A nanobody against the chi subunit of DNA polymerase III

The starting design was a nanobody modelled with all three CDR loops resting on its target, the chi subunit of DNA polymerase III from Gammaproteobacteria. Everything said here about structures and binding comes from computed predictions, not measurements.

Target sequence: MPPRATEPAAAVATRIEFYVLATAGEAACLATACRLVDKARSQGLSVWIRTTSAAQSAAIDRELWTWRRGSFIAHRIHAPGRRPWPVLIGTGAPPESHRALLLNLADDVPDGFEACSRLIEIVDAREDILAASRARYKVYRDRGFAPSTVRL

Starting nanobody: QVQLVESGGGSVQAGGSLRLSCAASGSNFVPGSMGWYRQAPGKQRELVAAISLGGKTKYADFVKGRFTISRDNAKNTVYLQMNSLKPEDTAVYYCKAIDLYGELSDDDGNYWGQGTQVTVSS

The predicted pose of the binder on its target:
Amino acid sequence: MPPRATEPAAAVATRIEFYVLATAGEAACLATACRLVDKARSQGLSVWIRTTSAAQSAAIDRELWTWRRGSFIAHRIHAPGRRPWPVLIGTGAPPESHRALLLNLADDVPDGFEACSRLIEIVDAREDILAASRARYKVYRDRGFAPSTVRL
Amino acid sequence: QVQLVESGGGSVQAGGSLRLSCAASGSNFVPGSMGWYRQAPGKQRELVAAISLGGKTKYADFVKGRFTISRDNAKNTVYLQMNSLKPEDTAVYYCKAIDLYGELSDDDGNYWGQGTQVTVSS
Repeated sequence: MPPRATEPAAAVATRIEFYVLATAGEAACLATACRLVDKARSQGLSVWIRTTSAAQSAAIDRELWTWRRGSFIAHRIHAPGRRPWPVLIGTGAPPESHRALLLNLADDVPDGFEACSRLIEIVDAREDILAASRARYKVYRDRGFAPSTVRL
Repeated sequence: QVQLVESGGGSVQAGGSLRLSCAASGSNFVPGSMGWYRQAPGKQRELVAAISLGGKTKYADFVKGRFTISRDNAKNTVYLQMNSLKPEDTAVYYCKAIDLYGELSDDDGNYWGQGTQVTVSS
């Protein structure tokens, strides 16, 4: 059987980035998430926003609706049978159509991240959030990834 | 490459005040814990104060409320406000920063400034 001719093995590894905010608080995380989603959409990328709960999904959904007048951020909370949108919000693994960018708002390692081109972790300065981020960083390192960090 | 640049040292009379600053720079580096150590001639380097990225502080017992550590996360800068200075506070003060993820990588994650002299005369 021929090898996968369109994907060299070295270029397949997920690029993992930790975006560490100067401020503490969920509001800063949500605003940063919206900014990153807006940028990704301007580049034509589909986005999976990973959350831990329906409440968190509702929070980012609401933030995206109110982000900026004239914004072209089409988004939807994902559910079986719903029409696909460029930005989807959900708690599970990203569907195949949304593996360009996984944006993690949750505090655990996202299911299916290895199948994505990019994983962005958004981390604010609350002590418990910082601690959870260090735990995830260790998991990624133990699995052979080399995460990078960006100060915001 | 990570750099820590201290400023604000100098000479002051007993009872006076000084404010030290330390700015951290470098890519792929998040200063998690930042702080100040000091070393007087012939003595071991000792912790003065430390502050976490989230703002939690720790002070050495000898500080006794005279010094206040704070940080500006947007500038990656830590400050030490030193009030009611005494001659025994005379030392070289070193900025230290610990990468938030440093011990989880191949780097040791500990970075030191070159030090700034504080001299308190009676």

Numbering is sequential along each chain, not an antibody scheme. Among the residues discussed, positions 26 to 107 are the nanobody's, and the rest are the target's.

CDR1 lay along a target strand, hydrogen bonding to Thr149 and Arg151. In CDR2, Ser52 and Gly54 hydrogen bonded to the target's Glu127, while Leu53 leaned on Leu130. CDR3 set Tyr101 between the target's strands and a helix, against Phe18, Ser133, Arg134, Tyr137 and Thr149. Each mutant was built on the best design so far, the current lead, and compared with it.

The first mutant, N28S, F29I and Y101S, underperformed badly in silico and gave no reliable pose. In CDR1, Asn28 had hydrogen bonded to the target's Thr149, and Phe29 had used its backbone to hold Thr149 and Arg151. Serine cannot fill the space of the Tyr101 ring, a plausible cause, though the mutations were not separated.

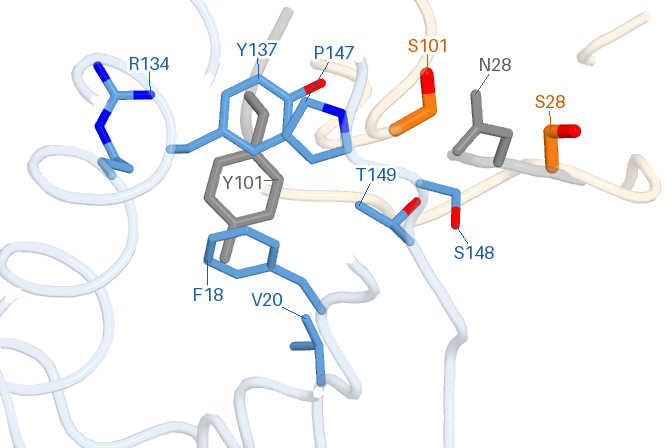
Y101S and N28S overlaid on the earlier pose near target Phe18, Tyr137 and Thr149, with old side chains gray, new ones orange and target residues blue. Here and below, any dashes link polar atoms that lie close in one sampled model; the text follows the consensus of the predictions, so the two can differ.

With L53R and G102S, the modelled interface improved. Arg53 in CDR2 kept leucine's contact with the target's Leu130, reached Val20 and hydrogen bonded to the backbone of Leu21. Its long stem and polar tip probably suited a greasy patch bordered by exposed backbone. Position 102 in CDR3 had no lasting contact before or after, and Asp106 lost its salt bridge to the target's Arg141. Both mutations were carried forward.

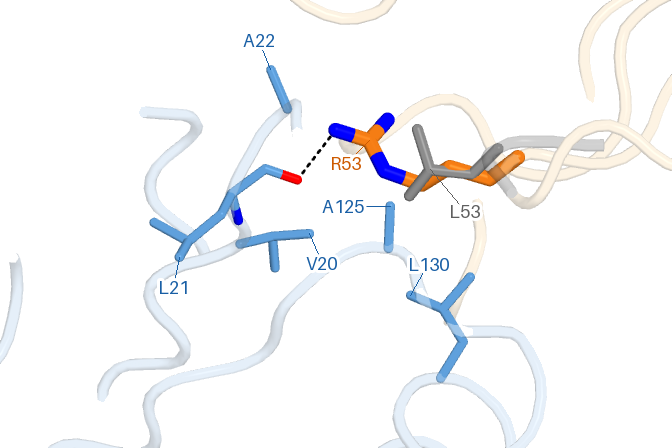
L53R beside target Val20, Leu21 and Leu130.

N28W with F29T sent computed binding sharply down. Thr29 preserved the backbone hydrogen bonds, but Trp28 gave up asparagine's bonds to the target's Thr149 and merely grazed Arg151. The bulky ring may have unsettled the whole fit, since CDR2 also lost its hydrogen bonds to Glu127.

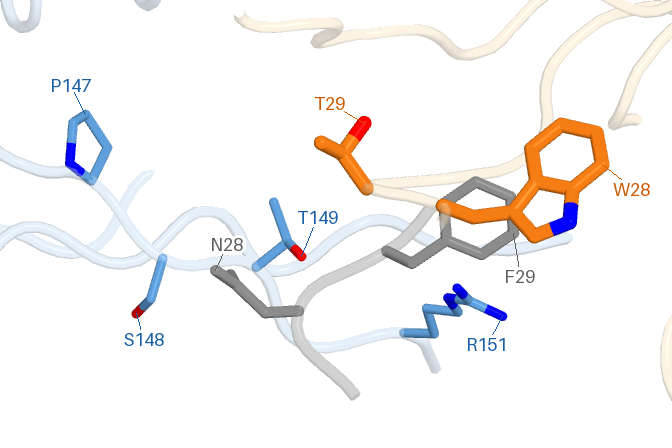
F29T and N28W near target Ser148, Thr149 and Arg151.

The mutant carrying P31L, G54L and L100F was expected to be a much weaker binder, and its placement was uncertain. Pro31 had only brushed the target's Arg151, whereas Gly54 had bonded to Glu127 and Leu100 had lain against Arg134. Replacing proline and glycine may have reshaped the loops.

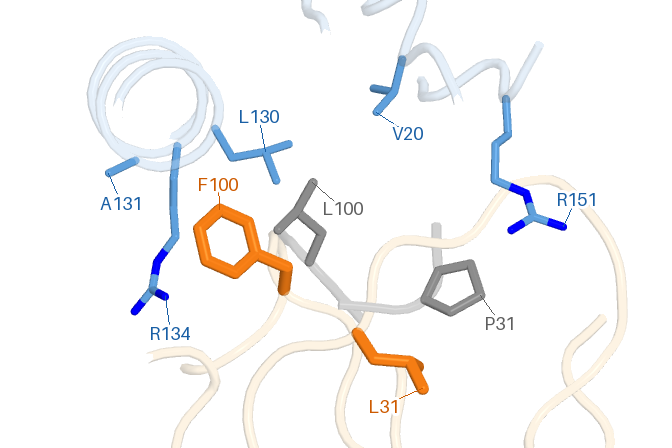
L100F and P31L with target Leu130, Arg134 and Arg151.

For N28H, P31T and E103S, the modelled interaction got far weaker, with no dependable pose. Neither Pro31 nor Glu103 had much contact in the current lead. Suspicion therefore fell on losing the Asn28 amide that bonded to the target's Thr149, although an effect on loop shape remained possible.

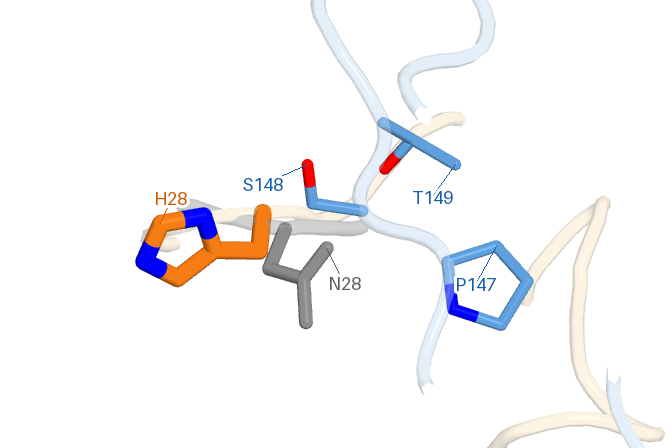
N28H overlaid on the earlier pose beside target Pro147, Ser148 and Thr149.

Combining V30I, R53L and G55Q lowered computed binding. Back as leucine, position 53 kept the target's Leu130 but lost Val20 and Leu21, which supported a role for arginine. Ile30 added contact with Arg151, yet Gly26 and Phe29 lost their backbone bonds to it. Gln55 found no steady partner where glycine had skimmed Glu127.

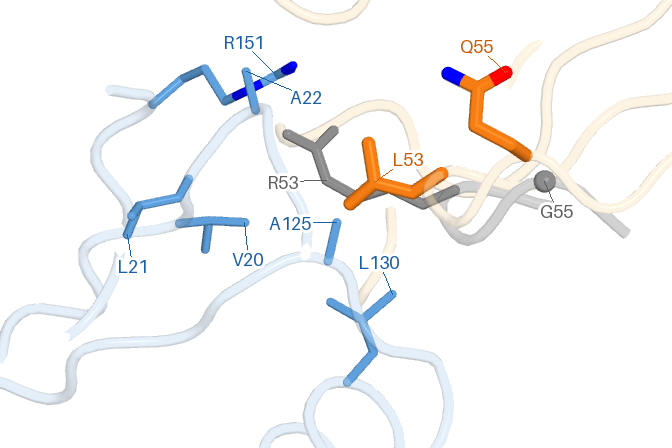
R53L and G55Q with target Val20, Leu21 and Leu130.

The CDR3 mutant L100R, Y101F and E103Q underperformed by a wide margin and could not be placed with confidence. Phenylalanine lacks the hydroxyl with which Tyr101 could bond to the target's Ser133, and arginine put a positive charge where Leu100 had touched Arg134. Either might have hurt.

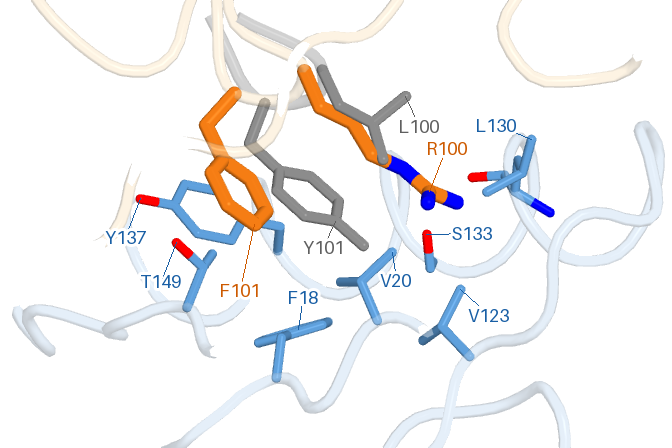
Y101F and L100R overlaid on the earlier pose near target Phe18, Leu130 and Ser133.

F29V, S102Q and L104I left computed binding about level, and were not kept. Val29 retained the backbone bond to the target's Arg151 but not to Thr149, while positions 102 and 104 still had no stable contacts. Asn28 also lost its bonds to Thr149. New contacts, including Val30 with Arg151 and Leu100 with Val20, perhaps compensated.

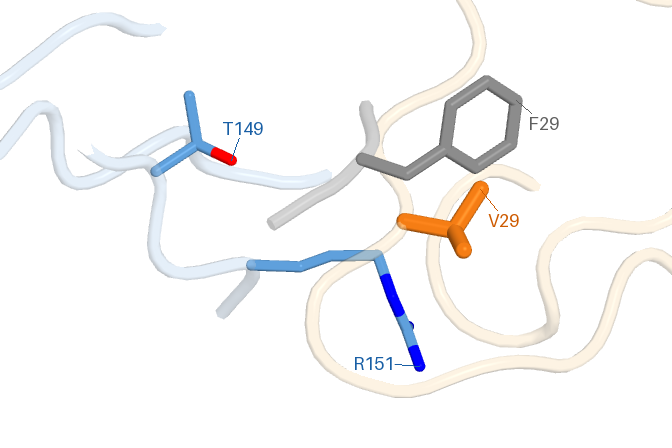
F29V beside target Thr149 and Arg151.

Under F29Y, S52N and R53H, the modelled interface deteriorated severely, leaving no trustworthy pose. Ser52 had hydrogen bonded to the target's Glu127, and Arg53 had stretched to Leu21. Histidine lacks that reach, but the cost could not be separated from changing Ser52 or Phe29.

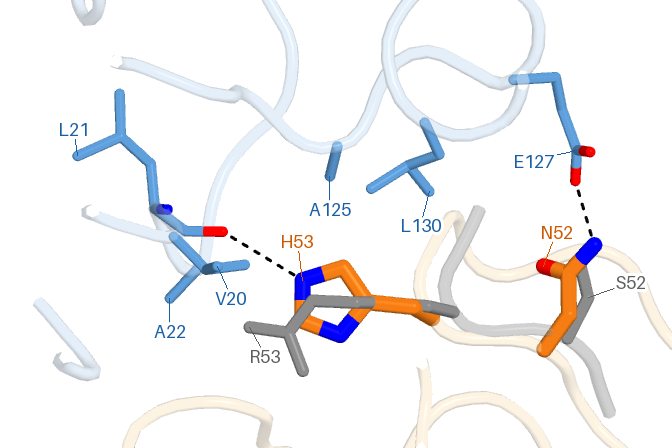
R53H and S52N near target Leu21, Glu127 and Leu130.

G54H with L100Y drove computed binding far down. His54 lost glycine's backbone bond to the target's Glu127, while Tyr100 kept hold of Arg134 and added Leu130. The nanobody shifted, forming salt bridges from Arg53 to Glu127 and Asp107 to Arg141, but pulling Asn28 and Val30 off Thr149. The larger side chains apparently did not fit the earlier pose.

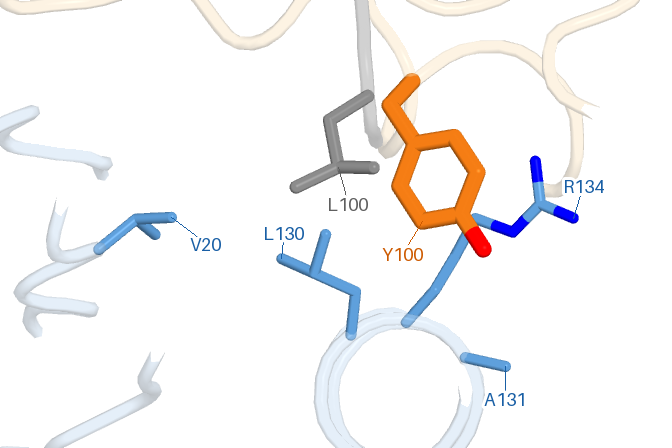
L100Y with target Val20, Leu130 and Arg134.

The modelled interaction weakened with F29G, Y101F and L104Y. Phe101 preserved tyrosine's packing but lost the hydrogen bond to the target's Ser133. Gly29 lost its backbone bonds to Thr149 and Arg151, possibly through added flexibility. The previously unengaged position 104 now reached Lys138, evidently too little to compensate.

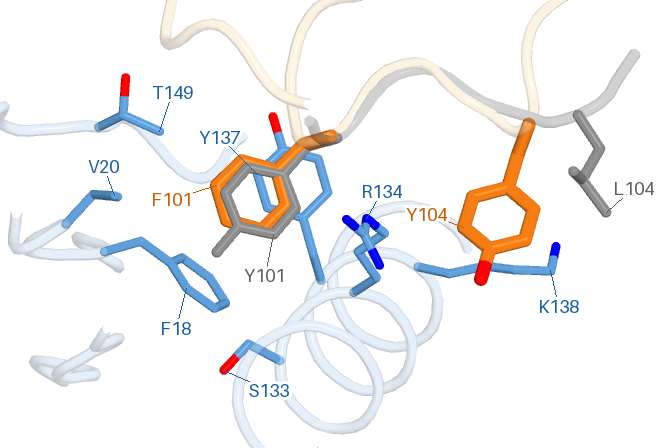
Y101F and L104Y near target Ser133, Tyr137 and Lys138.

A CDR2 mutant, R53F with K56R, was expected to bind much more weakly. Phe53 lay against the target's Val20, Ala125 and Leu130 but could not hydrogen bond to Leu21. Arg56 scarcely met Glu127, on which lysine had rested, and CDR1 lost backbone bonds to Arg151. Hydrophobic contact at 53 seemed insufficient to preserve the fit.

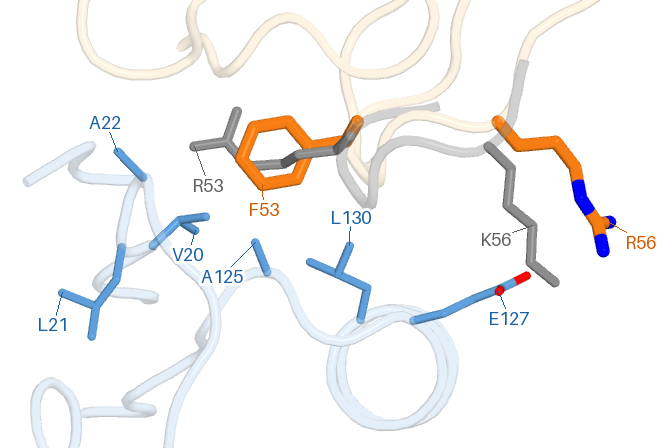
R53F and K56R with target Leu21, Ala125, Glu127 and Leu130.

N28E and Y101I together made the modelled interface much worse. The pose moved, and Glu28 traded asparagine's bonds to the target's Thr149 for a backbone bond to Arg151. Ile101 touched Val20, Thr149 and Arg151 but abandoned Phe18 and the helix, suggesting that a short, branched side chain could not span the site.

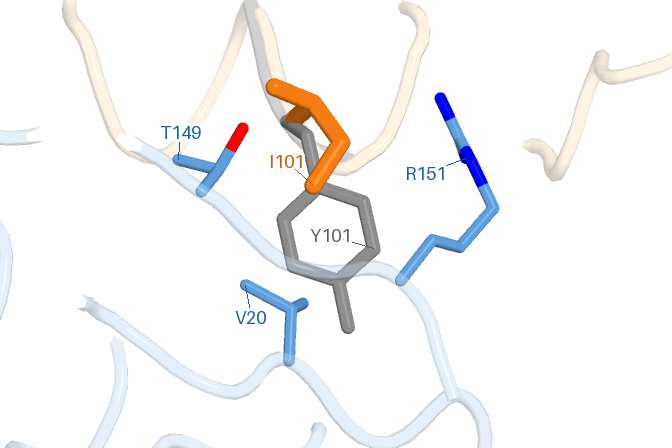
Y101I near target Val20, Thr149 and Arg151, with the old binder overlaid on the new pose.

The mutant with K56R, L104P and S105D outperformed the current lead in silico and replaced it. This time, with Arg53 present, Arg56 both rested on the target's Glu127 and formed a salt bridge with it. The same mutation had failed to do so alongside Phe53, so its value probably depended on its neighbours. Pro104 just brushed Arg134 and Asp105 made no lasting contact, though either might have helped shape CDR3.

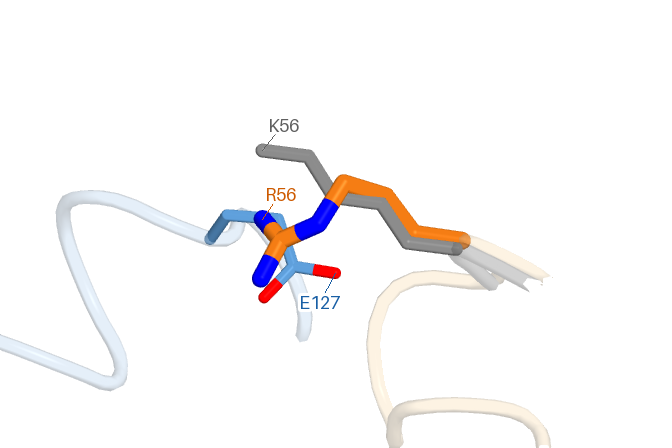
K56R beside target Glu127.

N28W, L100I and Y101D cut computed binding steeply, and no credible pose emerged. Asn28 had bonded to the target's Thr149, and Leu100 had covered Leu130 and Arg134. Aspartate at 101 would put a charge in place of a ring against Phe18 and Val20, which is likely to be costly.

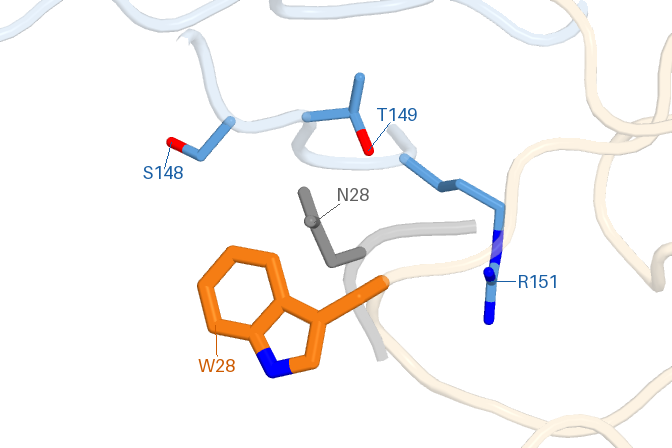
N28W overlaid on the earlier pose near target Ser148, Thr149 and Arg151.

The best design overall carried L53R, K56R, G102S, L104P and S105D. It had a confidently modelled interface and was expected to be a far stronger binder than the start.

Final nanobody: QVQLVESGGGSVQAGGSLRLSCAASGSNFVPGSMGWYRQAPGKQRELVAAISRGGRTKYADFVKGRFTISRDNAKNTVYLQMNSLKPEDTAVYYCKAIDLYSEPDDDDGNYWGQGTQVTVSS

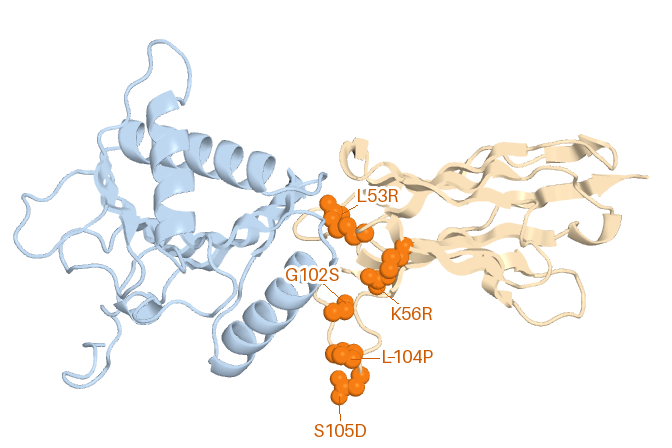
The final complex, with the target pale blue, the nanobody pale orange and side chains that differ from the start as orange spheres.

No mutation was tested alone, so the lessons remain inferences. The predictions favored tyrosine at nanobody position 101, its ring spanning the target's Phe18, Val20 and Tyr137 and its hydroxyl available to Ser133, with leucine at 100 against Leu130 and Arg134. In CDR2 they favored arginine at 53 to reach the Leu21 backbone, and Ser52, Gly54 and Arg56 around the acidic Glu127. In CDR1 they favored a compact amide, Asn28, facing Thr149, with the loop backbone holding Arg151. Positions 102 and 104 appeared more tolerant.

They argued against aromatic rings at 28, 53 and 100, bulk at 54, and small or charged replacements for Tyr101. New contacts seldom paid off in these models when they came at the expense of the hydrogen bonds already holding the loops to the target.